The starting design is a 92-residue minibinder that rests its first helix, a strand and several loops against its target, a DUF7678 domain-containing protein from Bacillota.

Target sequence: MWTKGSIEIDGVEVVFEMKHFEQPSAFGINQGRISKLTLWIDGKEVLNYDRGWDIRPTSSVVHHALQKLLKRYN

Starting design: DEELEEMTEQELEELIEDLEEALQRGRPVRHLRYRNGGFYQVNDNRAALIARATARRVNGRTIVEIRITFRGRTRTYTFVQVGRSYFVIRIQ

This is the structural model for those sequences.
Amino acid sequence: MWTKGSIEIDGVEVVFEMKHFEQPSAFGINQGRISKLTLWIDGKEVLNYDRGWDIRPTSSVVHHALQKLLKRYN
Amino acid sequence: DEELEEMTEQELEELIEDLEEALQRGRPVRHLRYRNGGFYQVNDNRAALIARATARRVNGRTIVEIRITFRGRTRTYTFVQVGRSYFVIRIQ
Repeated sequence: MWTKGSIEIDGVEVVFEMKHFEQPSAFGINQGRISKLTLWIDGKEVLNYDRGWDIRPTSSVVHHALQKLLKRYN
Repeated sequence: DEELEEMTEQELEELIEDLEEALQRGRPVRHLRYRNGGFYQVNDNRAALIARATARRVNGRTIVEIRITFRGRTRTYTFVQVGRSYFVIRIQ
């Protein structure tokens, strides 16, 4: 299942796109349900997971956005 | 620490969906490795054998072919390696 949207962290819009399943798997983030996740800020890719990490969070905004999405969808 | 073992049915189903999407979109598939005659998906938590694989060189590029049987149906997947990524070029 694909889900796209945005969230706001400290006044910053973080656009996301994810693929997630009903069941957790070893290839999901933290062995969870999200198998793919991309985050953008101002059109720039700031996080990418694709059945494994490609771009890890490097700022507090991105990390916070990730944690919110994991809580809701993972 | 991790033990190499075959993909579970759920893991294989997820991968098959990803490979079909990757073919349609022309998108690379990440975190795949060809080693010792096998094709694997590997991340920080899991290394799983997808299938036995054959590899050959064509015009300076590595072509990998695997056969996956899933729920009684066997399909052949053909990949070309570009850098550290694989692209699906055919599913039959």

Every structure and outcome described here is a prediction, and none rests on a binding measurement.

The target's Phe27, in a loop, is surrounded by the binder's Met7, Glu11, Gln41, Asn43, Arg46 and Ala48. Along the binder's first helix, Glu14, Glu17, Asp18 and Glu21 form salt bridges with the target's Arg51, Lys19 and Lys36. The binder's Arg30, His31 and Asp44 meet a second target loop, running from Arg51 to Arg56. This is the first working design, and each trial is compared with the working design of the moment.

Trial 1 makes the edit H31N in a binder loop. The histidine lies against the target's Gly52, hydrogen bonding to its backbone and to Asp54. The variant ranks better and becomes the working design. Asn31 keeps the Gly52 contacts and trades the Asp54 bond for one to the backbone of the target's Asp50, which the binder's Arg30 now also reaches. A small amide probably fits well against this exposed stretch of main chain.

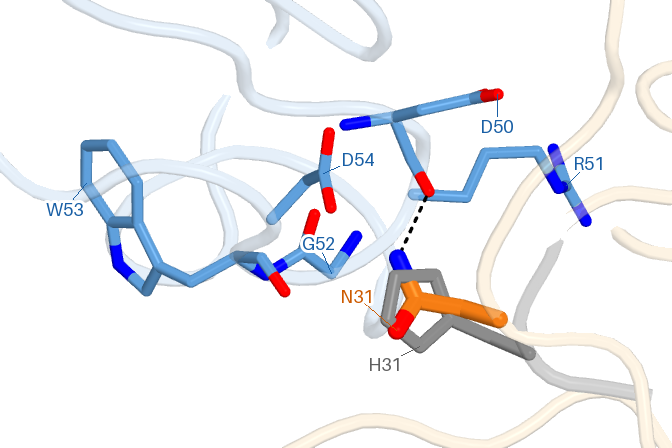
H31N beside target residues Asp50 to Asp54, with the old side chain in gray, the new one in orange and the target's residues in blue. Each close-up shows one of several predicted models, with close polar atoms joined by dashes; a bond that most other predictions lack is treated as absent in the text.

Trial 2 tests V88L in the binder's eighth strand, where valine has no lasting contact with the target. Predicted affinity is lower. Leucine makes no lasting contact either, while elsewhere the binder's Glu14 loses its bond to the target's Ser25 and Asp18 its bridge to Lys36. The larger side chain may shift the binder's own packing, but the contacts give no direct explanation.

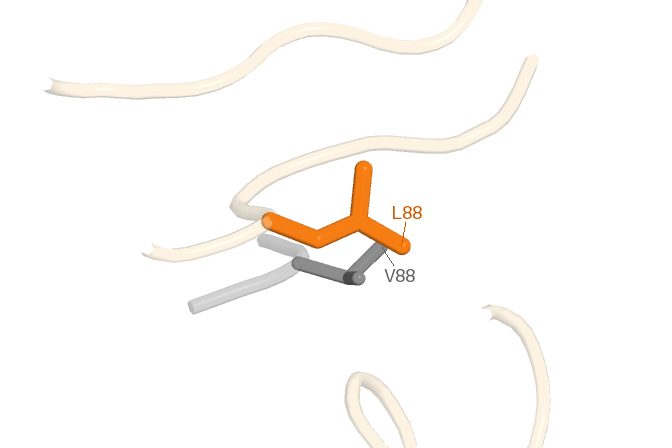
V88L, with no target residue near enough to be drawn.

In trial 3, R84Q replaces a loop arginine that leans on the target's Asp54 and forms a salt bridge with it. The edit is predicted to be harmful. Gln84 has no persistent partner, which suggests that both the reach and the positive charge of arginine matter here.

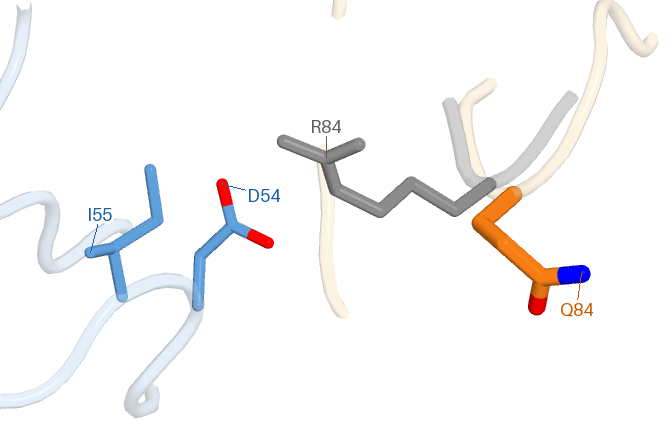
R84Q with the target's Asp54 and Ile55.

Trial 4, D44K, reverses the charge of a binder loop residue that pairs with the target's Arg56. This variant ranks worse. The lysine finds no stable contact, and the likely cost is a lost salt bridge together with a positive charge placed near another.

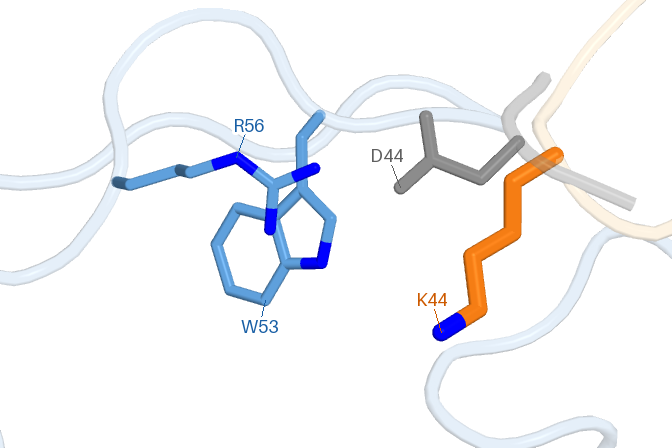
D44K with the target's Trp53 and Arg56.

Trial 5 introduces Q41V in the binder's third strand. The glutamine packs against the target's Phe27 and Arg51 and hydrogen bonds to the latter. Predicted affinity is far lower. The variant cannot be placed on the target with confidence, so its contacts are unknown. Valine suits a strand, but it is short and has no polar tip, and probably cannot link the two target loops as glutamine does.

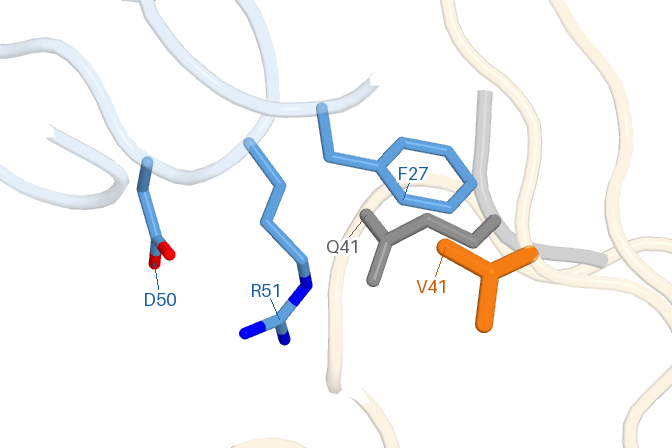
Q41V with the target's Phe27, Asp50 and Arg51.

Trial 6 shortens a side chain in the first helix with Q10N. Gln10 hydrogen bonds to the backbone of the target's Pro24. The edit is expected to reduce affinity. Asn10 only grazes the target's Gln23 and Pro24, so the same amide, one methylene shorter, seems unable to span the gap.

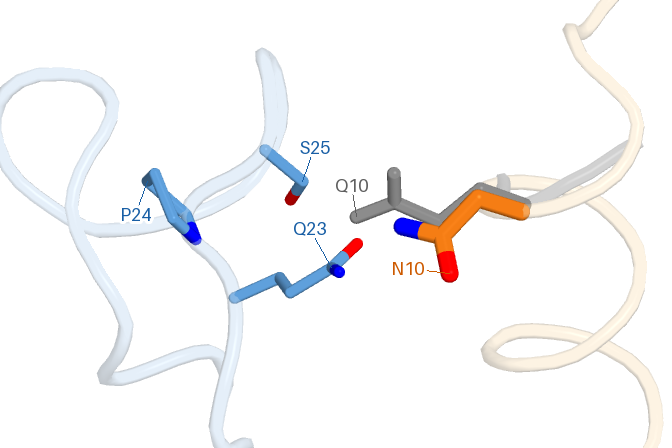
Q10N with the target's Gln23, Pro24 and Ser25.

In trial 7 the edit is E17Y, at a helix glutamate that bridges to the target's Lys19 and rests on Phe21. It ranks worse. Tyrosine might in principle stack on that phenylalanine, but it settles on nothing, and the binder's Met7 also leaves the target's Phe27. A charge pair appears to have been given up with no packing at this position in return.

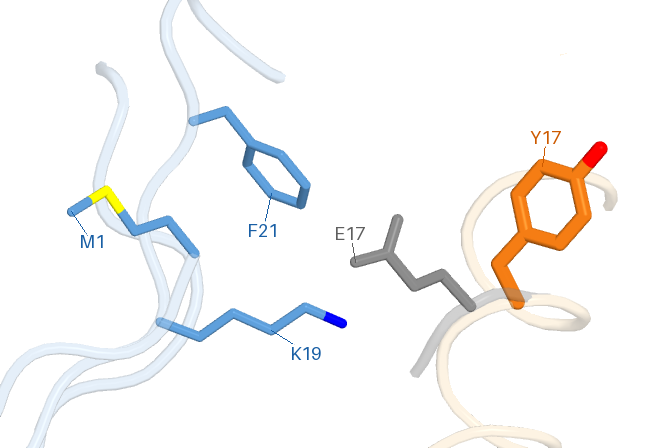
E17Y with the target's Met1, Lys19 and Phe21.

Trial 8 returns to binder position 31 with N31M. The asparagine sits on the target's Gly52 and bonds to the backbone there and at Asp50. The edit is predicted to be very harmful. Methionine spreads over the target's Asp50, Gly52, Trp53 and Asp54 but makes no hydrogen bonds. Covering polar backbone without satisfying it is a plausible cause.

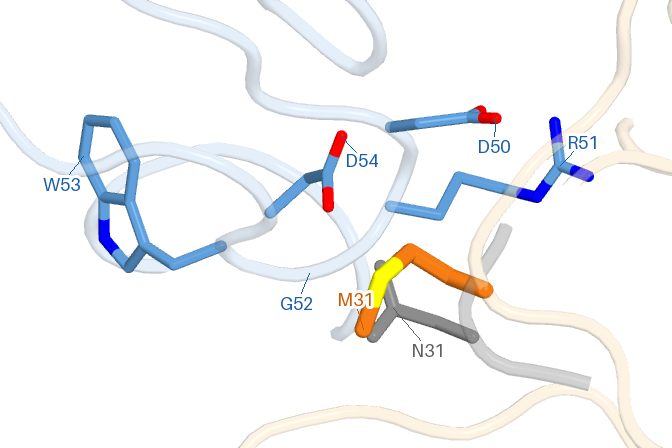
N31M with target residues Asp50 to Asp54.

Trial 9, N31R, replaces the same backbone-bonding asparagine with a long, charged side chain. The variant ranks worse. Arginine bonds to the target backbone at Asp50, Gly52 and Trp53 and adds a salt bridge to Asp54, yet the first helix rearranges, and the binder's Met7, Gln10 and Glu14 lose contacts. Taken together, the variants suggest that position 31 favors a side chain that is both polar and compact, and that extra local bonds may come at a price elsewhere.

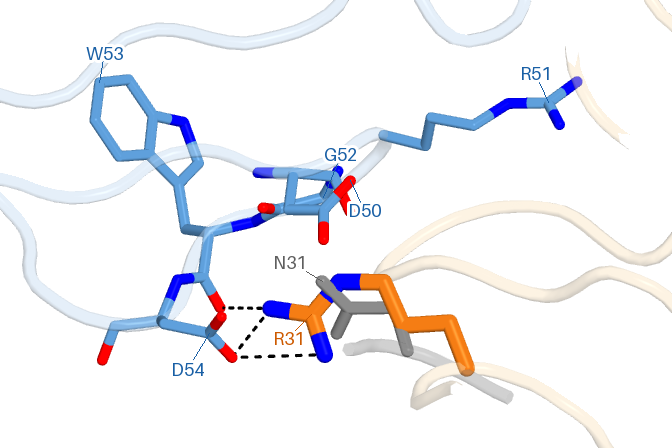
N31R with target residues Asp50 to Asp54.

Trial 10 makes E14D in the first helix, where glutamate lies against the target's Phe21 and hydrogen bonds to Ser25. Predicted affinity is lower. Asp14 still touches Phe21, forms salt bridges with the target's Lys19 and Arg51, and bonds to Ser35 instead of Ser25. Meanwhile the binder's Met7 and Leu15 lose their packing. The shorter acid may pull the helix out of position, and aspartate is also a poorer helix former.

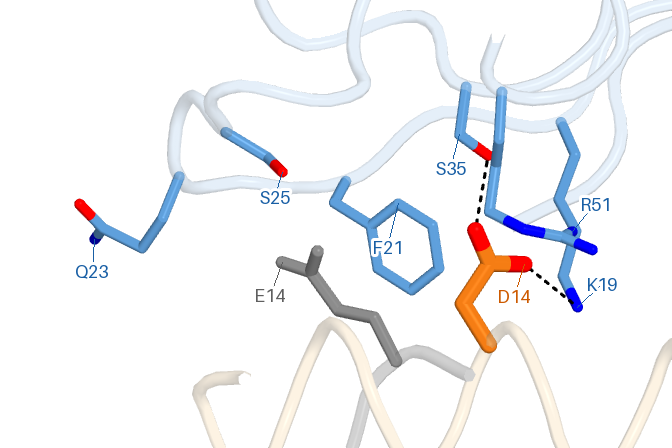
E14D with the target's Lys19, Phe21, Gln23, Ser25, Ser35 and Arg51.

Trial 11, E21Q, removes the charge from a helix residue that hydrogen bonds to the target's Trp2 and pairs with Lys19. This is expected to reduce affinity sharply. Gln21 holds neither partner, and contacts shift along the helix. Because the two side chains are nearly the same shape, the negative charge is probably what anchors this end.

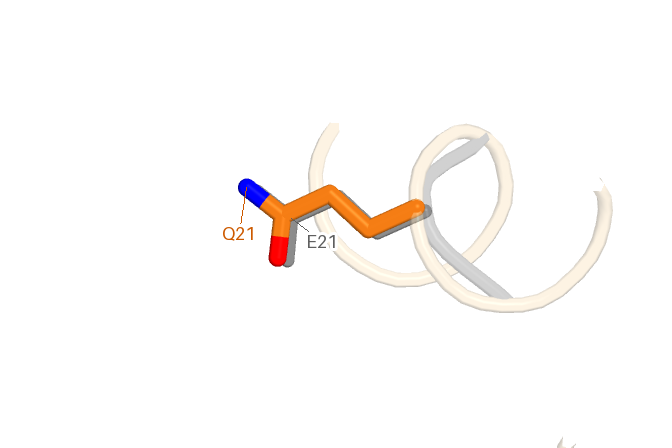
E21Q, with the old binder laid onto the new pose and no target residue close enough to draw.

Trial 12 applies the same substitution earlier in the helix with E11Q. Glu11 packs against the target's Phe27 and has no salt bridge. The variant ranks better and is carried forward as the working design. Gln11 lies against both Ala26 and Phe27 of the target, although the binder's Arg46 and Ala48 leave that ring and Asn43 loses its bond to Ala26. A neutral amide is probably easier to bury beside nonpolar residues than an unpaired carboxylate. The contrast with position 21 suggests that the worth of a charge depends on its having a partner.

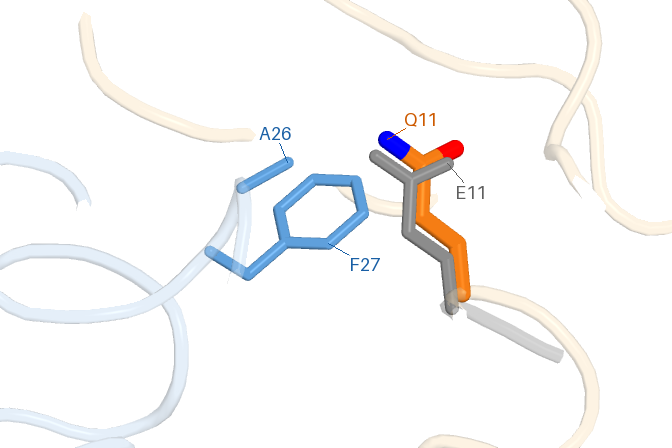
E11Q with the target's Ala26 and Phe27.

Trial 13 tries L32F in the binder's second strand, at a leucine with no regular target contact. It ranks far worse. Phenylalanine gains no contact, and the binder's Asn43 loses its packing on the target's Phe27. That hardly accounts for so large an effect, and the ring may instead disturb the binder's fold.

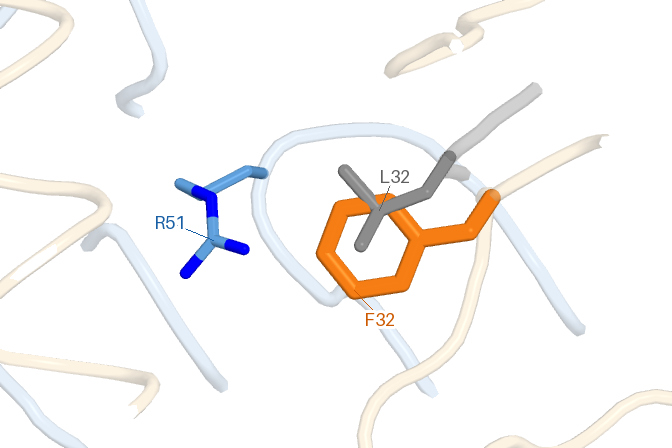
L32F with the target's Arg51.

In trial 14, R27F changes a binder loop arginine that only brushes the target's Glu17 and, in the starting design, lay near the like charge of Lys36. The edit is expected to enhance affinity, and it joins the working design. The binder's new Phe27 packs against the target's Trp2 and Lys36, probably turning a poorly used charge into useful nonpolar contact. The helix adjusts too: the binder's Gln10 and Glu14 move onto the target's Ala26, giving up contacts with Pro24 and Phe21 respectively, and its Glu17 releases Lys19.

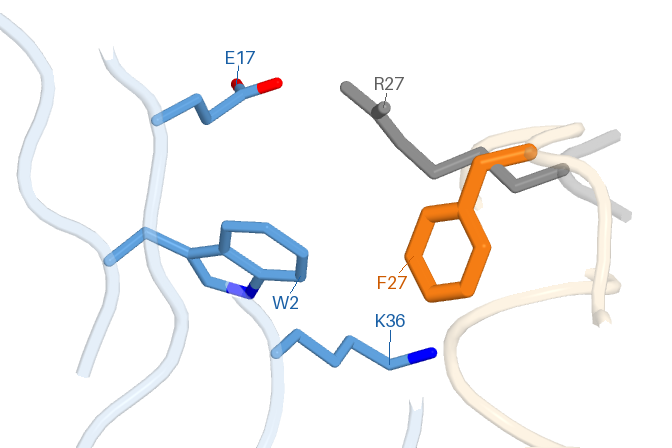
R27F with the target's Trp2, Glu17 and Lys36.

Trial 15 is E14W. The binder's Glu14 now lies along the target's Ser25, Ala26 and Phe27, hydrogen bonding to the serine and to the alanine backbone. Predicted affinity is much lower. Tryptophan touches the target's Phe21, Ser25 and Phe27 but makes neither bond, and the binder's Gln10 and Gln11 lose Ala26. With aspartate also unfavorable, this site seems to need both the length and the polar end of glutamate.

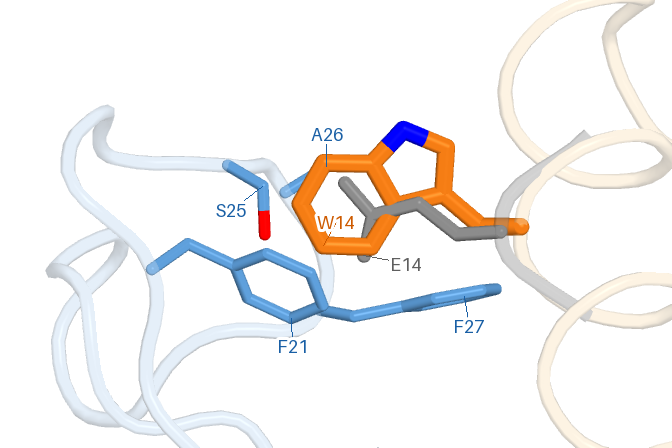
E14W with the target's Phe21, Ser25, Ala26 and Phe27.

Trial 16 makes L32K, at a binder leucine that now just skims the target's Arg51. The edit is predicted to be strongly harmful. No reliable pose emerges, so any explanation is tentative. Lysine could be repelled by that arginine, but the poor showing of phenylalanine as well points to a structural role for leucine within the binder.

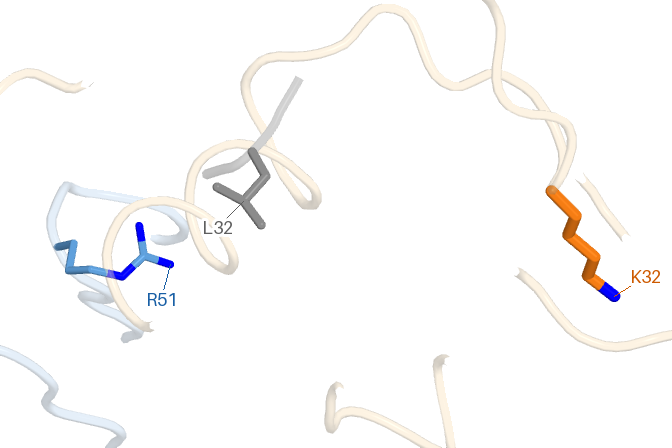
L32K laid onto the earlier design's pose, with the target's Arg51.

Trial 17, F27M, replaces the binder's ring that packs against the target's Trp2 and Lys36. The edit is predicted to be harmless, ranking about the same, and the working design keeps phenylalanine. Methionine retains the Trp2 contact without Lys36, suggesting that nonpolar contact with the tryptophan matters more than an aromatic ring as such.

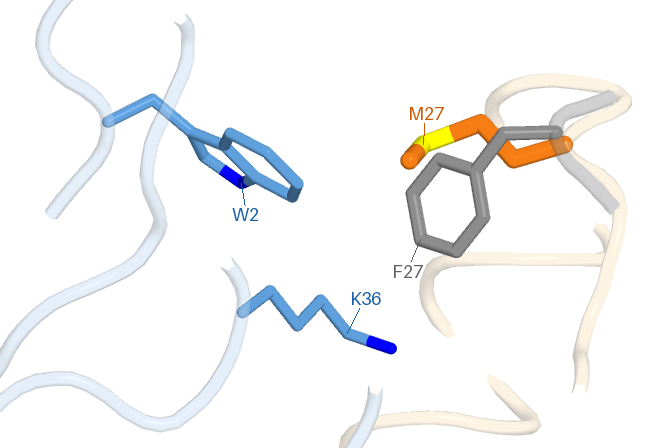
F27M with the target's Trp2 and Lys36.

The best design overall carries E11Q/R27F/H31N. It ranks far better than the start, and its interface is predicted with confidence.

Final design: DEELEEMTEQQLEELIEDLEEALQRGFPVRNLRYRNGGFYQVNDNRAALIARATARRVNGRTIVEIRITFRGRTRTYTFVQVGRSYFVIRIQ

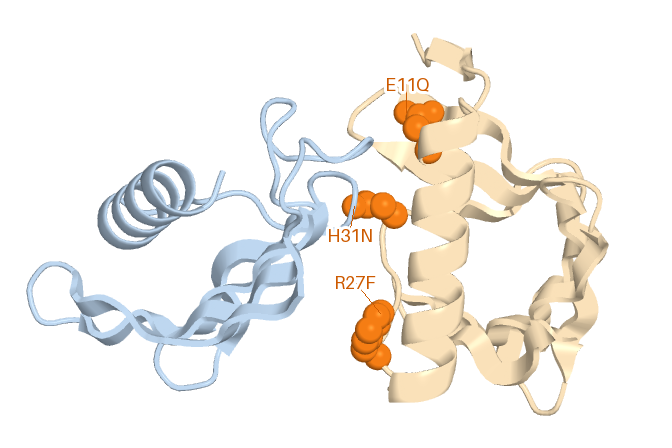
The whole final complex, with the target in pale blue, the binder in pale orange and the side chains that differ from the start as orange spheres.

For this target, the predictions favor nonpolar or neutral side chains against its hydrophobic patches: phenylalanine or methionine at binder position 27 for the target's Trp2, and glutamine at position 11 for its Ala26 and Phe27. Its polar loops call for hydrogen bonding groups of the proper length, with glutamine at binder position 10, glutamate at 14 beside the target's Ser25, a compact asparagine at 31 on the Asp50 and Gly52 backbone, and glutamine at 41 between the target's Phe27 and Arg51. Charges are favored where they are paired, as with the binder's Glu21 and the target's Lys19, Asp44 and Arg56, and Arg84 and Asp54. The binder's Asp18 and Arg30 add further salt bridges in the model, though neither is tested.

The predictions disfavor removing or reversing those tested charges, shortening the side chains at binder positions 10, 14 and 41, and putting bulky residues at 14, 17 or 31. They also favor leaving the binder's Leu32 and Val88 alone, even though these make little or no contact with the target.